Shaping a minibinder against a DUF4398 domain

The target, a DUF4398 domain-containing protein from Pseudomonadota, offers a mostly helical surface where small nonpolar patches lie among acidic and basic side chains. A binder has to cover those patches while leaving each nearby charge either a partner or access to water.

The target sequence is: MPTLLLVMSFSVAACDGGLKSPSDVFLIPKDQIEAITKQANFGDVDAVKRLIAHYEASPENDAIAEEWRAKARALGDAQELYYFAKRQFTGAIIETESAKKREMLMGALKAAEQSLSSREDASTKQLIEEITRSLNNI

The starting design, a 78-residue minibinder, is: SKLLERLVEEAVSQLAPPGVSEEDKEEVKKKTYEKLSKIYGDDDEEDLDEDDRIYEIMDYRYDVRKYVRKLLKEIAAQ

Here is the predicted structure of the unmutated complex.
């Protein structure tokens, strides 16, 4: 009986009500930041993505987070490319100037296609279809 | 959704400069929530692994901060 109770206590740790703000999930311990940054600078995509989440947790670091996001996209990370395309698409939907809207939709499409080439994904295919439809309706 | 509401409160707390009234902060929260809840709808992401969940939170927070900053600039220009 003891091993089954240990499995259930795993769930209790998740429910202890000590769950911090949504931002706290992303923090890197201070003594690990330098090592993880070195890994990211050598092209370790997982290290890059940890730094994105770490810096994005505080709004004063938005510019630093965006620099790492751009690196993840340059390394071909499908998840970063997909969410970049989503943000560009959402921005394009509310854009009223046709030329700017088209530019944002083209940027979104390029990022979504790059994401799909790295990772087969139904949500990415659907996003490409939505972007294409929006481009045709300009 | 409860996540979007928490992120809106977090962003206003972090981004509002000293001197912004509580009434203005509440209006920024209300407008931000109303605007973005129409775009996202209710949170229907079930069965997401932890990495996809983290990215969804970051995606929401990015848009929340952008819109909160916009509204705070409009208040400052009054």
């Amino acid at each position: 009986m003891p091993t089954l109770l240990l499995v259930m206590s795993f769930s209790v740790a998740a429910c202890d009500g000590g769950l911090k703000s949504p931002s706290d999930v992303f923090l890197i311990p201070k003594d690990q930041i330098e090592a993880i940054t070195k890994q990211a600078n050598f092209g370790d995509v997982d290290a890059v993505k940890r730094l994105i989440a770490h810096y994005e947790a505080s709004p004063e670091n938005d510019a630093i987070a965006e620099e790492w996001r751009a690196k993840a996209r340059a390394l071909g990370d499908a998840q970063e490319l997909y969410y970049f395309a989503k943000r560009q698409f959402t921005g394009a939907i509310i854009e009223t100037e046709s030329a700017k809207k088209r530019e944002m939709l083209m940027g979104a499409l390029k990022a979504a296609e790059q994401s799909l080439s790295s990772r087969e994904d139904a949500s990415t295919k659907q996003l490409i279809e939505e972007i294409t439809r929006s481009l045709n309706n300009i | 959704s409860k996540l979007l509401e928490r992120l809106v409160e977090e962003a206003v707390s972090q981004l509002a400069p000293p001197g912004v009234s509580e009434e203005d902060k509440e209006e920024v929260k209300k407008k931000t929530y109303e605007k973005l809840s129409k775009i996202y709808g209710d949170d229907d992401e079930e069965d997401l692994d932890e990495d996809d969940r983290i990215y969804e939170i970051m995606d929401y927070r990015y848009d929340v901060r952008k819109y909160v900053r916009k509204l705070l600039k409009e208040i400052a220009a009054q």

All structures here are computed models, and all binding outcomes are predictions drawn from them rather than measurements.

At the start, the binder's third helix supplies most of the interface. Its I54, Y55 and M58 cover the region around target F26, I52, A53 and Y83, while its R61, R65 and R69 pair with target E56 or D62. The first helix leans on target P59, and the second reaches target T90.

Round 1 tries L3V+D52H+M58H. Binder L3, in the first helix, has no lasting contact with the target. In the third helix, D52 hydrogen bonds to target Q79, and M58 lies against target I52, A53 and E56. Given these substitutions, the binder is predicted to bind far worse. The model finds no reliable placement for it, so there are no new contacts to read. Histidine may fit poorly where a flexible, nonpolar methionine sat, but the combination hides which substitution is responsible. The starting design stays.

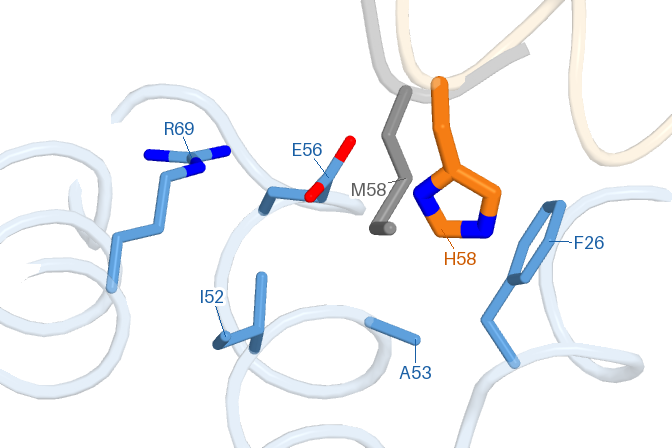
Binder M58H near target F26, I52, A53, E56 and R69, with the old side chain in gray, the new one in orange and target residues in blue. The close-ups each come from a single predicted structure, whose polar contacts are dashed; the text counts only contacts that most of the models share.

Round 2 makes D59F in the third helix, where the aspartate rests on target Y83 and forms a salt bridge with target K86. Compared with the starting design, the binder carrying D59F shows a gain in predicted affinity. The phenylalanine lies against target Y83, K86 and R87, the binder shifts, and binder E56 picks up a hydrogen bond to target Y83. Lysine and arginine have long hydrocarbon stems, and together with the tyrosine ring these probably make a surface that rewards covering more than this one charge pair. D59F is carried forward.

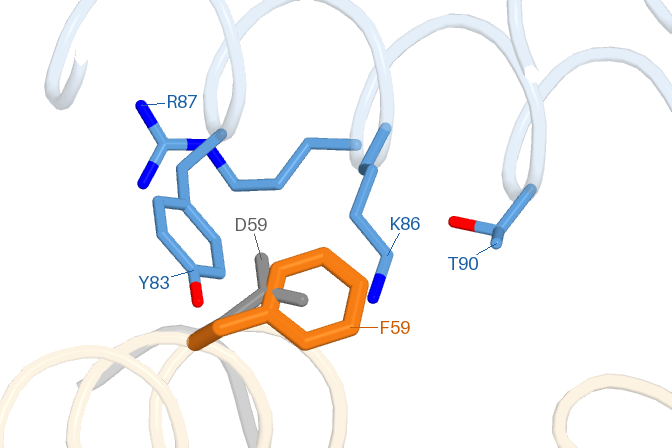
Binder D59F beside target Y83, K86, R87 and T90.

Round 3 combines D51T+F59R+Y62R, all in the third helix. Binder D51 grazes target Q79, F59 covers target Y83, K86 and R87, and binder Y62 rests on that same arginine. Modeling suggests that the binder loses a great deal of affinity. No dependable bound arrangement emerges. Replacing two aromatic rings with positive charges beside target K86 and R87 plausibly trades packing for repulsion, though no substitution is tested alone. The set is dropped.

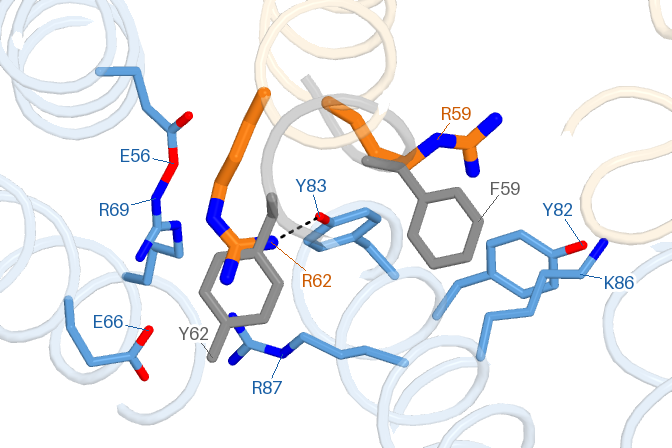
Binder Y62R and F59R, with target residues including Y83, K86 and R87.

Round 4 turns to D63H, one helical turn beyond binder F59, where the aspartate hydrogen bonds to target T90. With this substitution, the binder ends up binding better in the prediction. The histidine hydrogen bonds to the backbone of target R87 and sits against target R87 and T90. The binder moves, bringing its F59 onto target T90 as well. A ring that can both pack and hydrogen bond seems to suit this partly polar spot. D63H joins D59F in the best design so far.

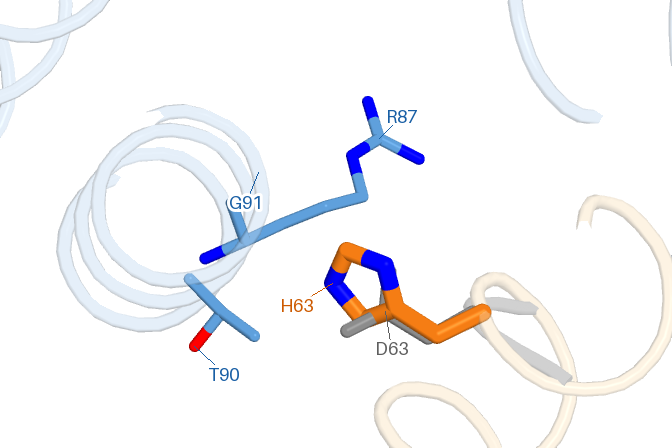
Binder D63H next to target R87, T90 and G91.

Round 5 tests E10R+Y55L+I57Q. Binder E10, in the first helix, hydrogen bonds to target S21 and S23. In the third helix, Y55 nestles among target K49, Q79, E80 and Y83 and hydrogen bonds to that glutamate, while binder I57 touches target F26. With these installed, the design is expected to be a far inferior binder. Neither R10 nor Q57 keeps a steady hold, and L55 only brushes target Q79 and Y83. The binder shifts, bringing its M58 to target Y83, while its D52 and E56 lose their hydrogen bonds to target Q79 and Y83. Leucine lacks the reach and hydroxyl of tyrosine, a likely cost, but all three positions give up contacts. None of the substitutions is kept.

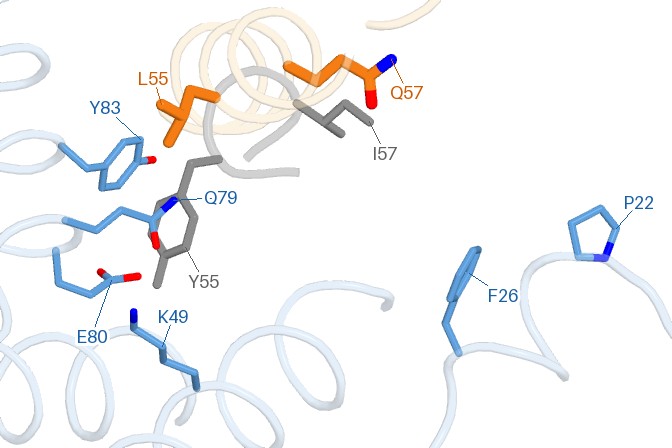
Binder Y55L and I57Q among target P22, F26, K49, Q79, E80 and Y83.

Round 6 makes M58R, replacing the methionine that lies on target I52, A53 and E56. The computed verdict is about neutral for binding. The arginine forms salt bridges with target E56 and E80, and the binder resettles with new first-helix contacts to target P22 and A57. In exchange it gives up the methionine's packing, hydrogen bonds to target Q79 and Y83, and the contact of its Y55 with target K49. Gains and losses appear to cancel in this design, and M58 stays.

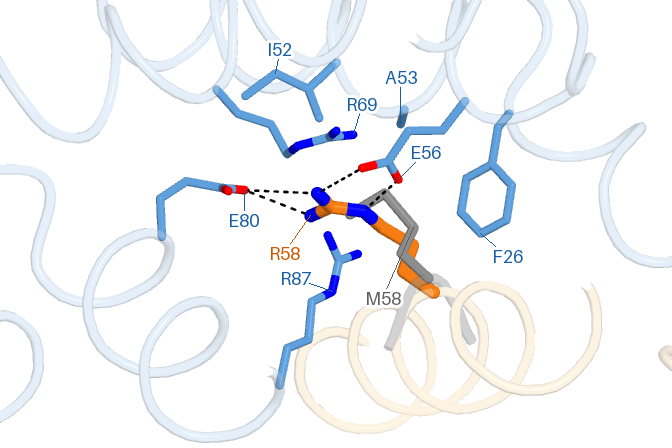
Binder M58R, with target residues including I52, A53, E56 and E80.

Round 7 tries R6A, at a first-helix position with no persistent target contact. If the binder is given R6A, it is predicted to bind much as before. The alanine also stays clear of the target. Binder R61 loses its packing against target E56, apparently at little cost. The substitution is not retained.

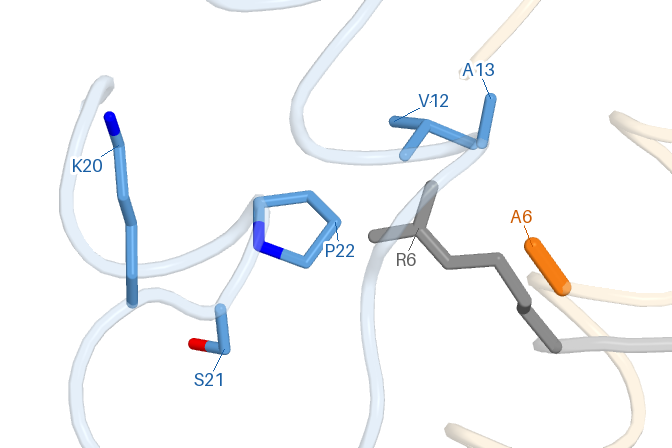
Binder R6A, shown with target V12, A13, K20, S21 and P22.

Round 8 places E45L in a binder loop, where the glutamate has no regular partner on the target. Relative to the best design so far, the variant shows essentially no change in computed affinity. The leucine finds no partner either, so its added nonpolar surface presumably has nothing to cover. Binder E45 remains.

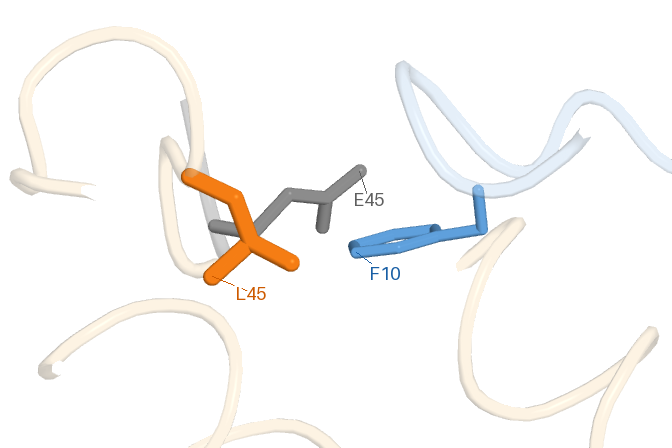
Binder E45L, shown with target F10.

Round 9 reverses a charge in the third helix with R61E. The arginine hydrogen bonds to target S23 and lies along target E56, forming a salt bridge with it. Modeling suggests that the binder loses affinity. The new glutamate sits close to the like charge of target E56, and elsewhere the binder's own E56 stops packing against target Y83. Turning an attraction into a repulsion is the likely cause, and R61 is kept.

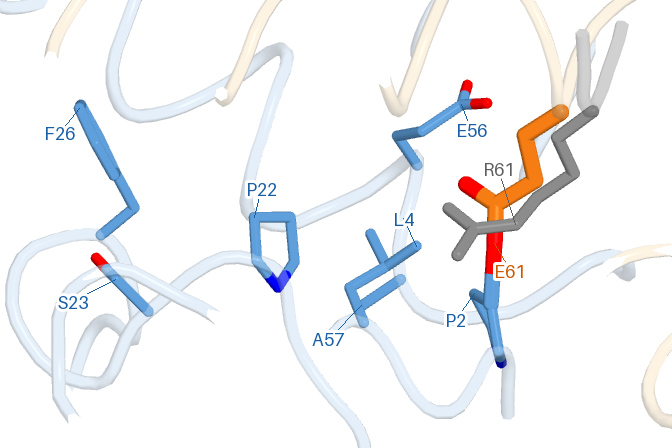
Binder R61E, with target residues including S23, F26, E56 and A57.

Round 10 brings D51N+E56L+Y62R to the third helix. The backbone of binder D51 hydrogen bonds to target Q79. Binder E56 touches and hydrogen bonds to target Y83 and pairs with target K86, and binder Y62 rests on target R87. For this set, predicted binding ends up far worse. The model cannot settle on a trustworthy complex. Y62R also appears in round 3, which raises suspicion of a positive charge facing target R87, but removing the polar contacts of binder E56 could matter as much. The set is discarded.

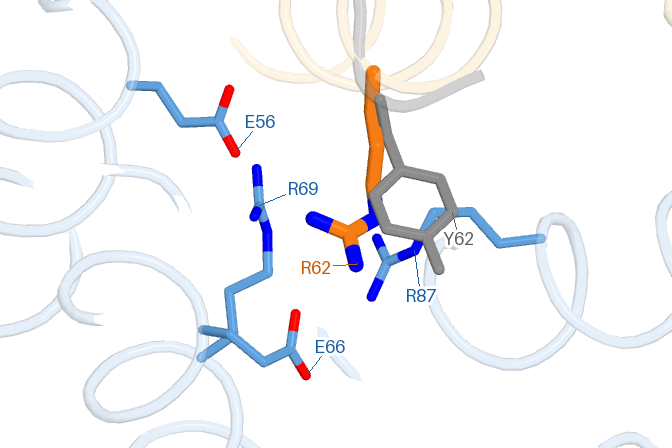
Binder Y62R near target E56, E66, R69 and R87.

Round 11 spreads E9A+Y40F+R53L over the three helices, one substitution in each. Binder E9 and R53 have no lasting target contact, and Y40 lies against target T90. With these installed, the design is predicted to be a far superior binder. A9 and L53 remain out of contact, F40 only skims target T90, and binder R61 loses its packing against target E56. The contacts do not explain the gain. Alanine favors helices, and the more nonpolar side chains might steady the binder's own fold, but this is conjecture and no single substitution can take the credit. All three are carried forward.

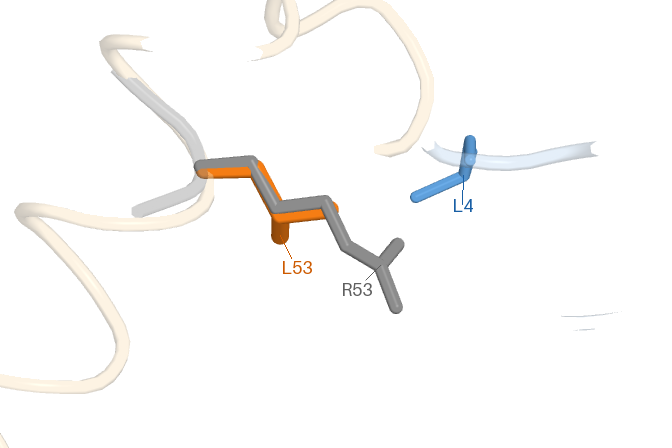
Binder R53L, shown with target L4.

Round 12 makes E50W near the start of the third helix, where the glutamate makes only glancing contact with target T3. The predicted effect on binding is roughly neutral. The tryptophan reaches target L19 and P22, but packing at the rim of the site may bury too little to matter. It is not adopted.

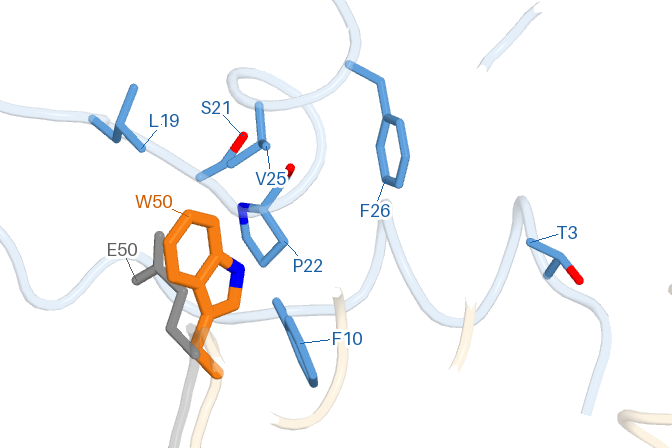
Binder E50W, with target residues including T3, L19, P22 and F26.

Round 13 tries L15I in the first helix, where the leucine leans on target P59. Given this substitution, the binder is expected to bind about as well as the best design so far. Isoleucine keeps the proline contact, although the binder shifts, its D52 loses the hydrogen bond to target Q79, and its M58 leaves target I52. Either aliphatic side chain seems able to cover the proline. L15 stays.

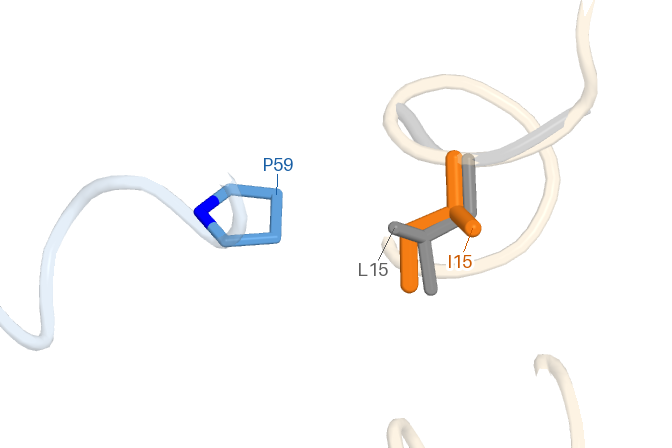
Binder L15I beside target P59.

Round 14 returns to M58R, now in the design that includes E9A+Y40F+R53L. The methionine again lies on target I52, A53 and E56. Against the best design so far, this binder shows a loss of predicted affinity. The arginine bridges target E56 and E80 as before, and the same contacts with target K49, Q79 and Y83 are lost. This time it also comes close to the positive charge of target R87, and the first helix gains nothing in compensation. Those differences may tip an exchange that is even in round 6. M58 is retained.

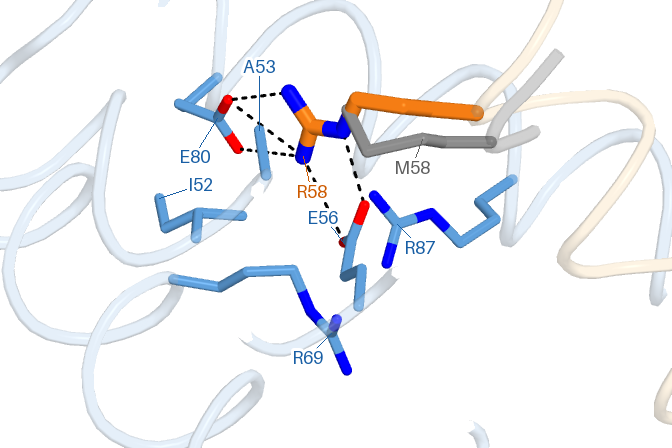
Binder M58R among target I52, A53, E56, R69, E80 and R87.

Round 15 puts D51Y in the third helix, where the aspartate just reaches target Q79. Modeling suggests that the binder roughly retains its affinity. The tyrosine likewise only brushes that glutamine, so the larger ring seems to find no useful surface. The substitution is left out.

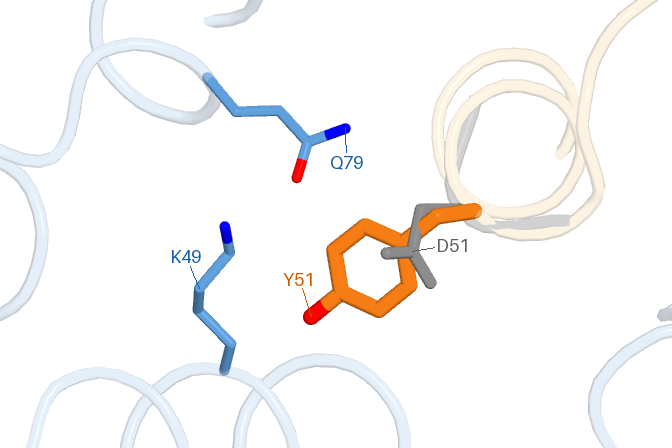
Binder D51Y near target K49 and Q79.

Round 16 combines A11S+M58R+Y67E. Binder A11, in the first helix, and Y67, in the third, have no steady target partners, while M58 covers target I52, A53 and E56. With this combination, the binder ends up binding worse in the model. S11 and E67 stay off the target. R58 again pairs with target E56 and E80, while binder D52 loses its hydrogen bond to target Q79 and binder E56 lets go of target Y83. Round 14 suggests that M58R could account for the loss, though the other two may contribute. None is kept.

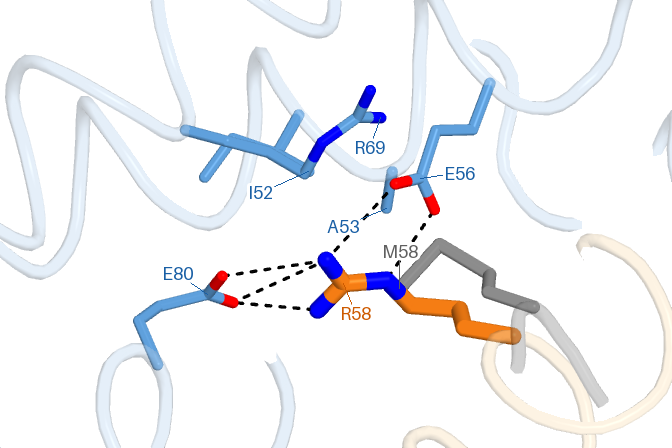
Binder M58R near target I52, A53, E56, R69 and E80.

The best design overall comes from round 11. It carries E9A+Y40F+R53L+D59F+D63H, has a confidently modeled interface, and is predicted to bind far better than the start.

Its sequence is: SKLLERLVAEAVSQLAPPGVSEEDKEEVKKKTYEKLSKIFGDDDEEDLDEDDLIYEIMFYRYHVRKYVRKLLKEIAAQ

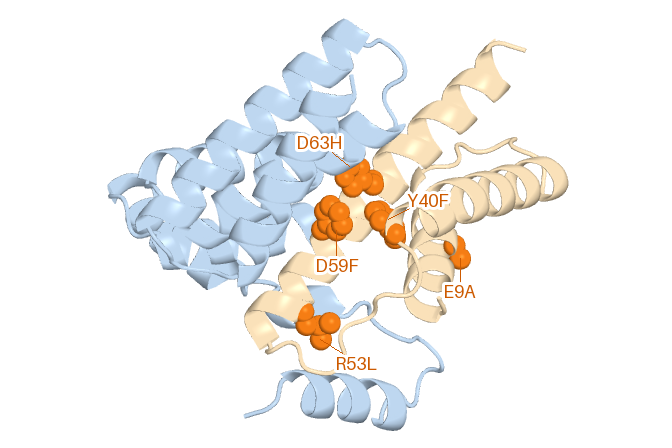
The whole final complex, with the target in pale blue, the binder in pale orange and the side chains that differ from the start as orange spheres.

The predictions favor a binder whose third helix lays rings across target Y83, K86, R87 and T90. Phenylalanine at binder position 59 and histidine at 63 each improve predicted binding over aspartate, and binder Y62 helps cover the same stretch. Toward the start of that helix, the favored design keeps I54 on target F26, Y55 hydrogen bonded to target E80, and a flexible, nonpolar M58 on target I52 and A53. Polar partners surround this packing: binder D52 meets target Q79, binder E56 meets target Y83 and K86, and binder R61, R65 and R69 face the acidic patch of target E56 and D62. In the first helix, leucine or isoleucine at position 15 covers target P59.

The predictions argue against an acid at binder position 61, and against arginine at 58, which at best breaks even despite its salt bridges. Arginine at 59 or 62 and leucine at 55 or 56 also look risky, though that evidence comes only from combined substitutions. Extra bulk at binder positions 45, 50 and 51 brings no predicted benefit. The models favor keeping binder A9, F40 and L53 as a group, a reminder that residues with little or no target contact can still matter.